User: The target is a plasmid stabilization protein from the Parcubacteria group: MQVVRHRRFVKQAKKLPIALRLKARERVELLMRDARHPLLNDHPLHSPYDGCRSINITGDYRVVYRKITPDIIELRAIGTHPELYGD

The starting binder is a nanobody: QWQLVESGGGLVQAGGSLRLSCTASGRGIIINLMGWYRQTAGNEREWVAYITSGGRTRYADSVKGRFTISRDNAKNTVYLQMNSLKPEDTAVYYCAAIYRPPDDPDPDELFLSWGQGTPVTVSS

In silico complex, binder last:
């Protein structure tokens, strides 16, 4: 199982505290082992993220990702729920 | 800077064969994996097959047994041999590569790049 990153995700992640980046890495690793784990709340997204999914990190933070093969995911964005979805 | 260039698409009758090729041209890029995707109008790109730098292959269920992916390490080229083609294989076929940028300090930072696509039409 491999992870690729969109440049938007990289830029957004660099703005976050190191503790939050480490937590995000932990949750992505959990996703790769057990996508059904309750902490993830892994679910599909709709417009403007059609074809993408969301997982919970901690608090209001989410990672938006896409499955590109059965073995590979692409991390597309990270941020708070309002930052990503405009609430 | 570098690019992926696909070739080999065209029109073929059902039951026929085509061989697609994709060459990675450019300098200083470490390519981890190359693969093929396809797309019909109004739909998301569908994964078809990939091959790793170590030579491991995987296929989507819809093409398994009919398509074969291979690579020529000397030419930085991957091939998709498509046999027993069906009208539902009609699509634009895209080459993709997972790579590490040169001089990137994070070895886990992998990116995805796409070719321009090569159309394949399978007539009934």

How does it sit?

Model: Its CDR3 loop runs along a target strand, with Leu110 pairing backbones with target Arg5 and Phe111 lying against target Arg5, Arg7 and Val10. Framework and CDR2 residues cover target Ile68 through Asp71. Numbering is sequential along each chain, not by an antibody scheme. All structures and binding effects here are computed rather than measured.

User: Binder Arg58 packs against target Asp71 and forms a salt bridge with it. Should arginine 58 to tyrosine be considered a gain-of-binding mutation?

Model: No, it is predicted to lose binding. No reliable pose emerges, but removing the positive charge beside Asp71 is a plausible cause.

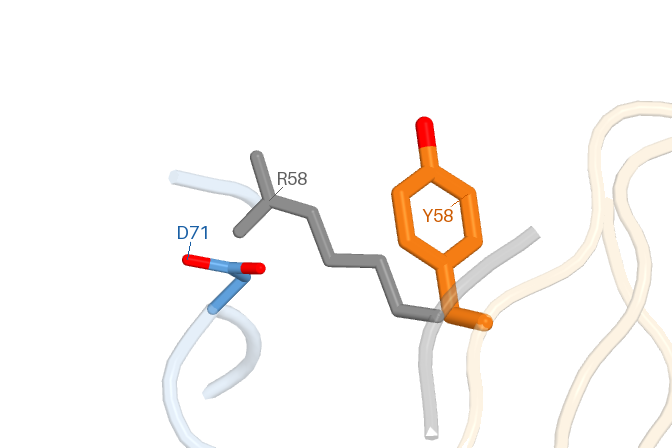
Arginine 58 to tyrosine beside target Asp71, with the old side chain gray, the new one orange and target residues blue. Dashes in these pictures mark polar contacts in a single prediction; only those that persist from model to model count as bonds in the text.

User: Binder Glu109 rests on target Val10. Is glutamate 109 to tryptophan an upgrade or a downgrade?

Model: A predicted upgrade, and it becomes the running best. Trp109 contacts target Val3, Arg5, Phe9, Arg25, Val28 and Leu75, with a backbone hydrogen bond to Arg5. Binder Asp104 and Asp106 gain salt bridges to target Arg5 and Arg25, respectively. The large ring probably fills a mostly nonpolar pocket between strand and helix.

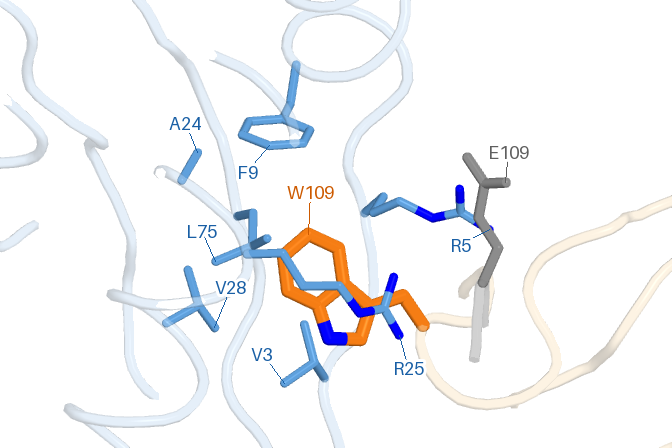
Glutamate 109 to tryptophan among target Val3, Arg25, Val28 and Leu75, with the old binder overlaid on the new pose.

User: Binder Phe111 lies against target Arg5, Arg7 and Val10. With phenylalanine 111 to glutamate, would the binder hold on more firmly?

Model: No, far less firmly, by prediction. Its placement becomes uncertain; the ring's packing may be needed in this arrangement of the loop.

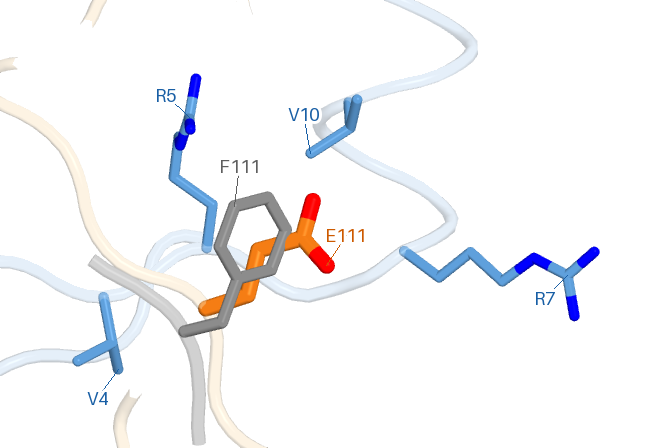
Phenylalanine 111 to glutamate near target Arg5, Arg7 and Val10.

User: Binder Arg58 pairs with target Asp71, Ile98 touches target Gln2, Val4 and Ile72, and Leu112 touches target Val4. Is combining arginine 58 to lysine, isoleucine 98 to asparagine and leucine 112 to valine an improvement over the running best?

Model: No, it is a large predicted step backward, without a dependable pose. Weaker packing around Val4 could contribute, but the three effects cannot be separated.

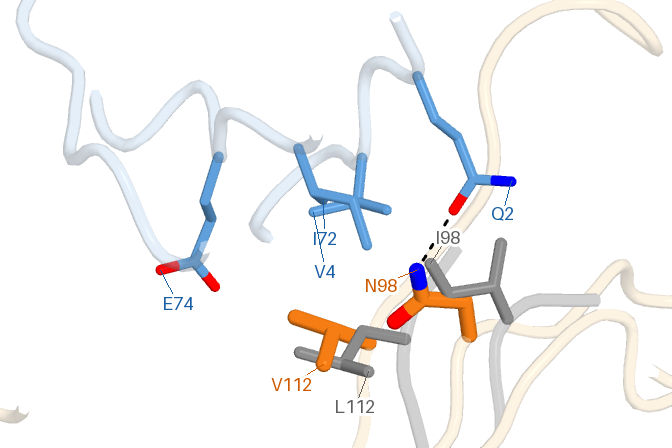
Isoleucine 98 to asparagine and leucine 112 to valine near target Gln2, Val4 and Ile72.

User: Binder Leu110 touches target Gln2 and pairs backbones with target Val3 and Arg5. Does leucine 110 to proline count as a gain of binding?

Model: No, predicted binding is about neutral, so leucine stays. Proline keeps the Arg5 bond but loses the Gln2 contact and the Val3 bond, consistent with its lack of an amide hydrogen. Those two interactions appear dispensable.

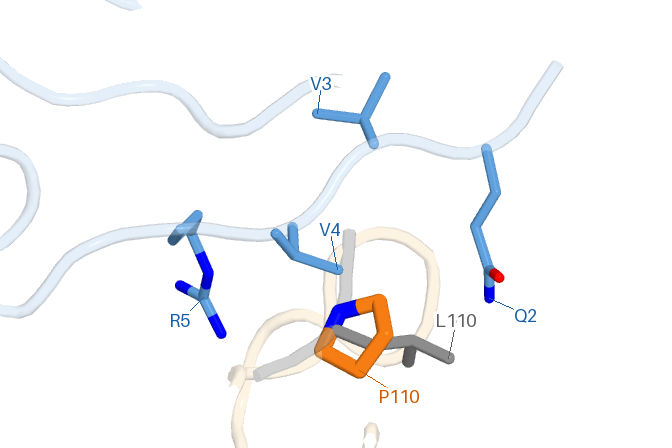
Leucine 110 to proline along target Gln2 through Arg5.

User: Binder Leu112 leans on target Val4. Is leucine 112 to valine alone an upgrade or a downgrade?

Model: A large predicted downgrade, with no clear binding geometry. Perhaps the shorter side chain cannot pack well while its neighbors remain unchanged.

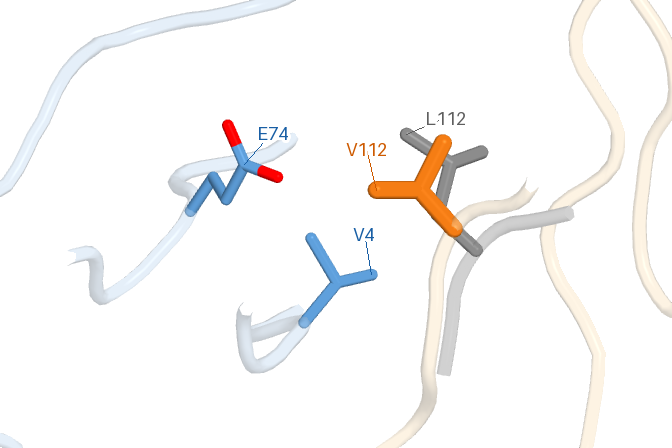
Leucine 112 to valine near target Val4 and Glu74.

User: Binder Tyr50 and Arg58 both engage target Asp71, while Leu112 meets target Val4. Would tyrosine 50 to phenylalanine, arginine 58 to leucine and leucine 112 to tyrosine together give a firmer hold?

Model: No, the expected hold is much weaker, and the pose is unresolved. Losing both polar partners of Asp71 could explain it, as could crowding at binder position 112.

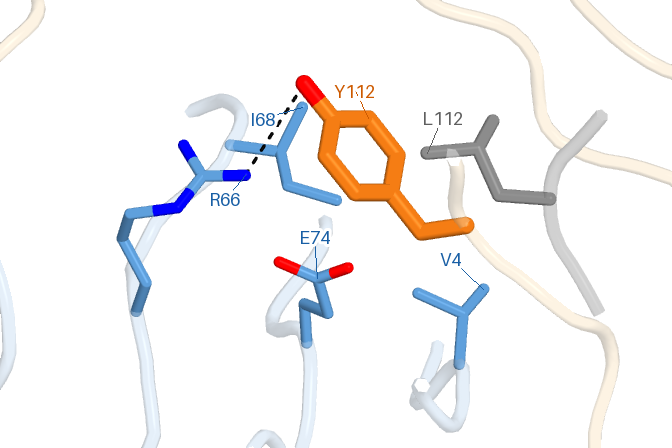
Leucine 112 to tyrosine among target Val4, Arg66, Ile68 and Glu74.

User: Binder Tyr50 hydrogen-bonds to target Asp71. Does tyrosine 50 to asparagine improve on the running best?

Model: No, it is a major setback in modelled binding. There is no trustworthy structure, but asparagine, though polar, may be too short to reach Asp71.

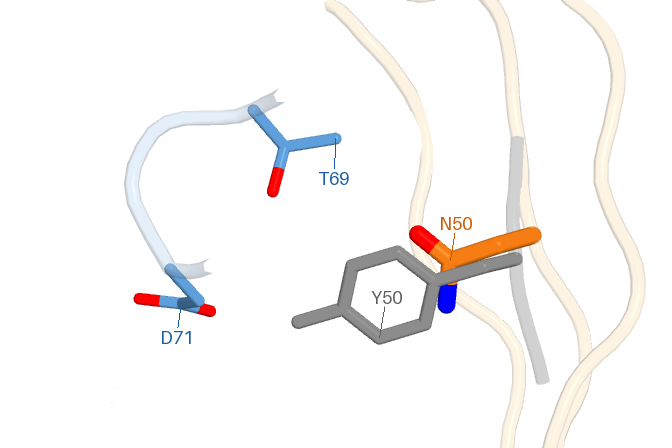
Tyrosine 50 to asparagine near target Thr69 and Asp71.

User: Binder Ile29 makes no consistent contact, Trp109 fills the pocket, and Leu112 touches target Val4. Is isoleucine 29 to valine with tryptophan 109 to glutamate and leucine 112 to isoleucine a gain-of-binding mutant?

Model: No, it loses predicted binding. Val29 still has no steady partner, and Ile112 touches target Val4 and Ile68. Glu109 only grazes target Arg5 and Val10, and binder Asp104 and Asp106 lose their salt bridges. The emptied pocket is a likely contributor, though not isolated here.

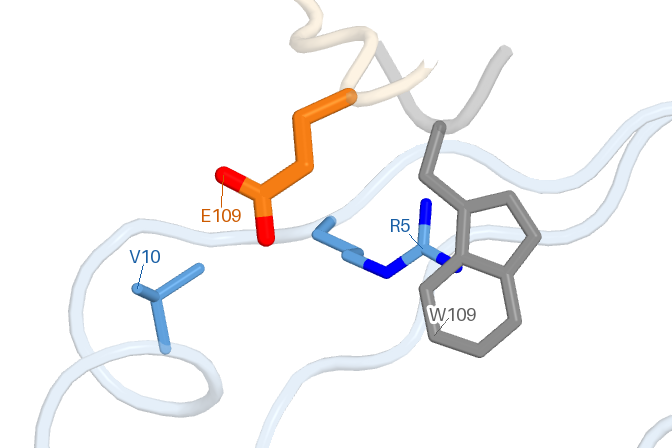
Tryptophan 109 to glutamate near target Arg5 and Val10, with the old binder overlaid on the new pose.

User: Binder Tyr99 brushes target Arg7, Trp109 occupies the pocket, and Phe111 covers target Arg5, Arg7 and Val10. Are tyrosine 99 to glutamate, tryptophan 109 to aspartate and phenylalanine 111 to valine jointly an upgrade or a downgrade?

Model: A steep computed downgrade, with no settled pose. Added negative charge apparently cannot replace the lost aromatic packing, even near the target's arginines.

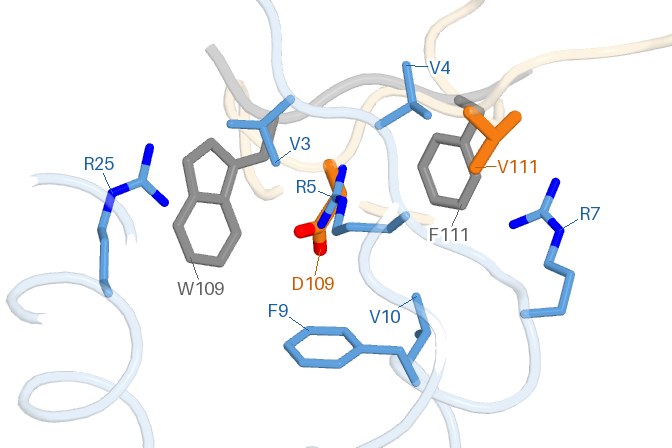
Tryptophan 109 to aspartate and phenylalanine 111 to valine near target Arg5, Val10 and Arg25, overlaid on the earlier pose.

User: Binder Arg58 and Asp104 form salt bridges with target Asp71 and Arg5, and Leu112 meets target Val4. With arginine 58 to leucine, aspartate 104 to tryptophan and leucine 112 to histidine, would the binder grip more firmly?

Model: No, far less firmly in the prediction, which cannot place it reliably. Removing two salt bridges while making a nonpolar contact more polar may be too costly.

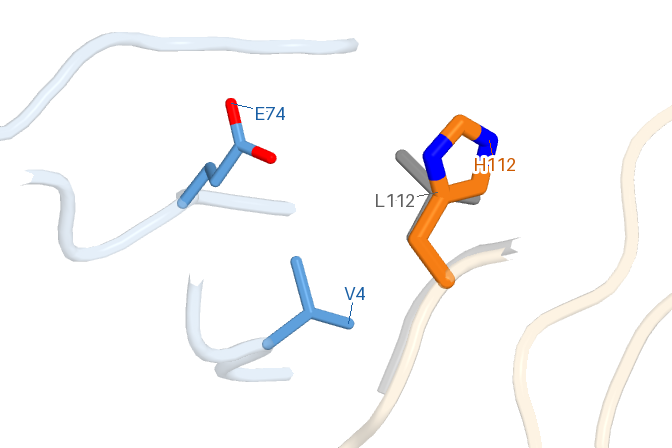
Leucine 112 to histidine near target Val4 and Glu74, overlaid on the earlier pose.

User: Binder Tyr50 bonds to target Asp71, Asp104 pairs with target Arg5, and Phe111 covers target Arg5, Arg7 and Val10. Is combining tyrosine 50 to phenylalanine, aspartate 104 to glycine and phenylalanine 111 to arginine an improvement?

Model: No, predicted binding takes a long step backward. The geometry is uncertain, but two polar interactions are removed, and the new arginine may repel the target's own.

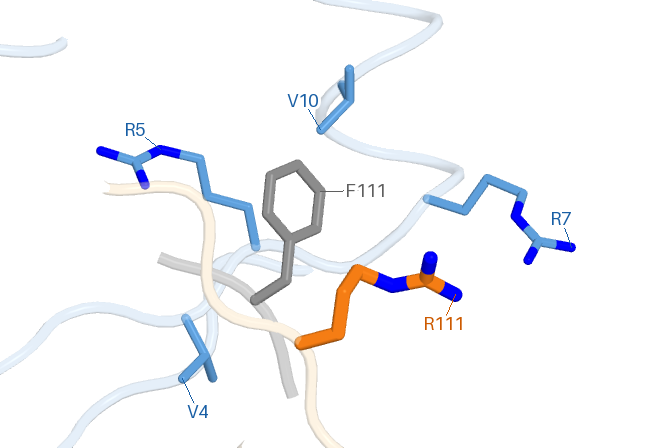
Phenylalanine 111 to arginine near target Arg5, Arg7 and Val10.

User: Binder Arg58 has its salt bridge to target Asp71. Should arginine 58 to histidine be considered a gain of binding?

Model: No, a heavy loss is predicted, with no convincing pose. Histidine is shorter and mostly uncharged, so it probably cannot sustain the bridge.

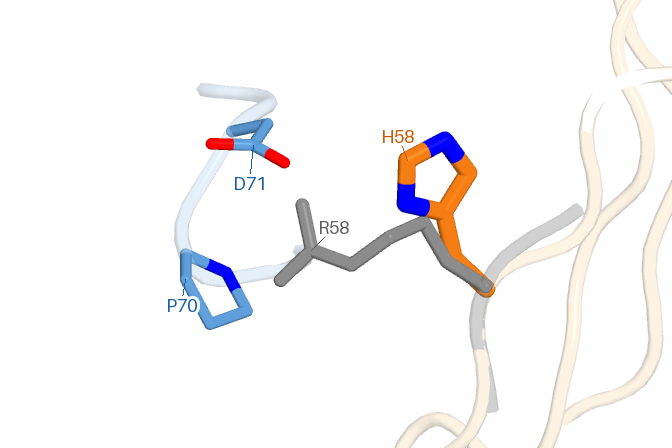
Arginine 58 to histidine beside target Pro70 and Asp71.

User: Binder Asn32 and Tyr99 skim target Gln2 and Arg7, while Phe111 rests on target Arg5, Arg7 and Val10. Is asparagine 32 to serine with tyrosine 99 to tryptophan and phenylalanine 111 to leucine an upgrade or a downgrade?

Model: A large modelled downgrade. No reliable contacts are available to explain it; leucine may replace the ring poorly, but either other mutation could matter.

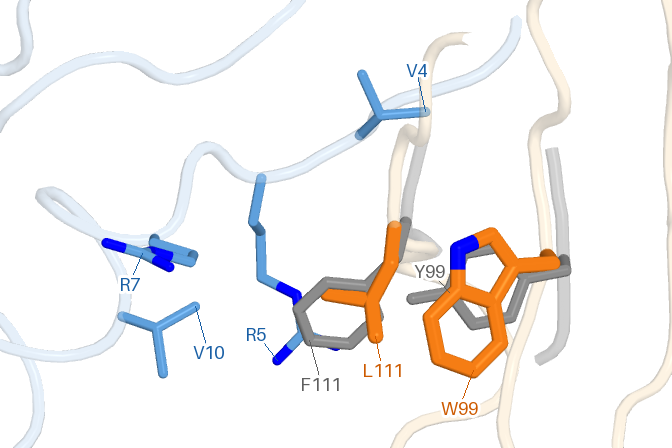
Phenylalanine 111 to leucine and tyrosine 99 to tryptophan near target Arg5, Arg7 and Val10.

User: Binder Trp109 contacts target Val3, Arg5, Phe9, Arg25, Val28 and Leu75. Would tryptophan 109 to tyrosine hold the target more firmly?

Model: No, less firmly, as computed. Tyrosine keeps Val3, Arg5, Leu75 and the backbone bond but loses Phe9, Arg25 and Val28. Its smaller ring seems to fill only part of the pocket.

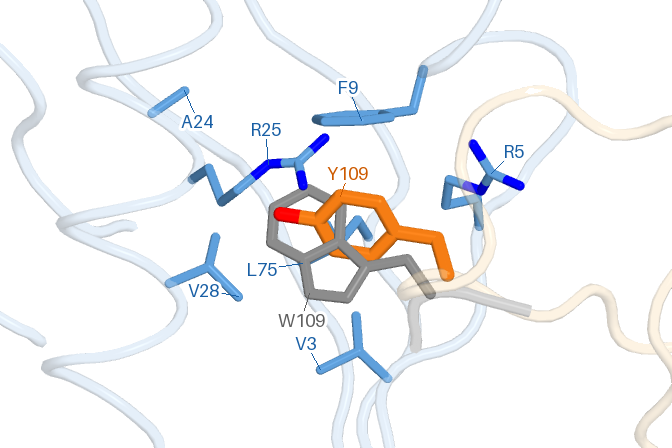
Tryptophan 109 to tyrosine among target Val3, Phe9, Arg25, Val28 and Leu75.

User: Binder Leu110 meets target Gln2, Val3 and Arg5, Phe111 covers target Arg5, Arg7 and Val10, and Leu112 touches target Val4. Do leucine 110 to proline, phenylalanine 111 to glutamate and leucine 112 to valine together improve on the running best?

Model: Yes, a large predicted improvement, and all three join Trp109 in the running best. Pro110 and Val112 both pair backbones with target Arg5, Glu111 touches target Val10, and Val112 packs against target Val4 and Glu74. Binder Asp104 switches from target Arg5 to Lys14, and binder Glu44 and Trp114 gain contacts with target Gly51 and Ile68. Binder Tyr50 and Ile98 let go of target Asp71 and Ile72.

Individually, the proline is predicted to be neutral and the other two very harmful. Together they probably let the loop settle differently along the target strand.

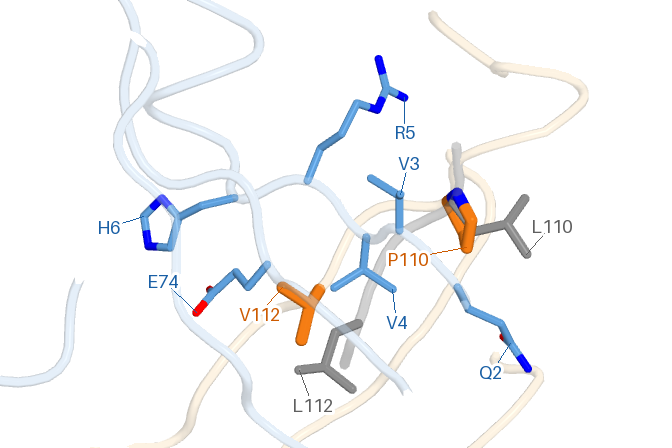
Leucine 112 to valine and leucine 110 to proline near target Val4, Arg5 and Glu74.

User: Binder Trp109 now touches target Val3, Arg5, Arg25, Val28 and Leu75. Is tryptophan 109 to leucine a gain-of-binding mutation?

Model: No, it is expected to lose binding. Leucine retains the backbone bond but packs against only Val3 and Arg5, and binder Asp104 returns from target Lys14 to Arg5. The pocket seems to need size as well as hydrophobicity.

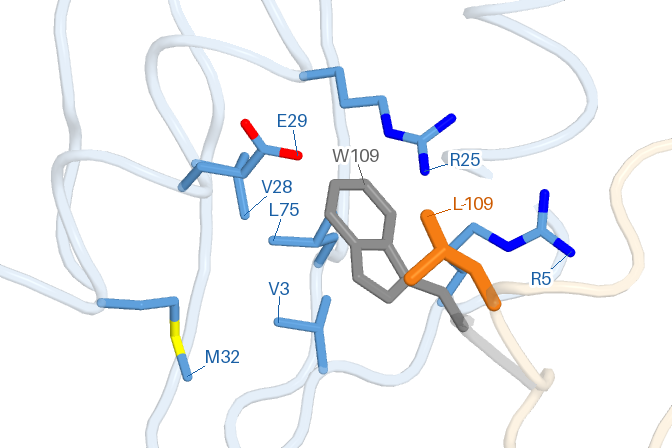
Tryptophan 109 to leucine among target Val3, Arg5, Arg25, Val28 and Leu75.

User: Which design is best overall?

Model: The one carrying Trp109, Pro110, Glu111 and Val112: QWQLVESGGGLVQAGGSLRLSCTASGRGIIINLMGWYRQTAGNEREWVAYITSGGRTRYADSVKGRFTISRDNAKNTVYLQMNSLKPEDTAVYYCAAIYRPPDDPDPDWPEVSWGQGTPVTVSS

It is predicted to bind far better than the start, with a confidently modelled interface.

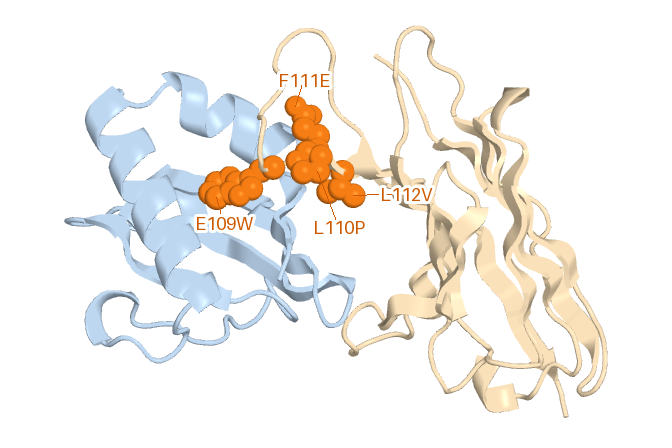
The whole final complex, with the target pale blue, the binder pale orange and side chains that differ from the start as orange spheres.

User: What does this target want from a binder?

Model: The predictions favor a large aromatic side chain at binder position 109, reaching target Val3, Arg25, Val28 and Leu75; tryptophan outperforms tyrosine, leucine and glutamate. They favor Pro110, Glu111 and Val112 as a unit, with backbone bonds to target Arg5 and compact nonpolar packing on target Val4. Around that core, acidic binder residues 104, 106 and 108 meet target Lys14, Arg5 and Arg25, while the binder's aromatic Tyr37, Trp47 and Trp114 cover target Ile68 through Pro70.

They argue against shrinking residue 109 or introducing Glu111 or Val112 alone. Keeping binder Tyr50 and Arg58 is also prudent: every mutant replacing either loses predicted binding, although neither is among the final design's contacts.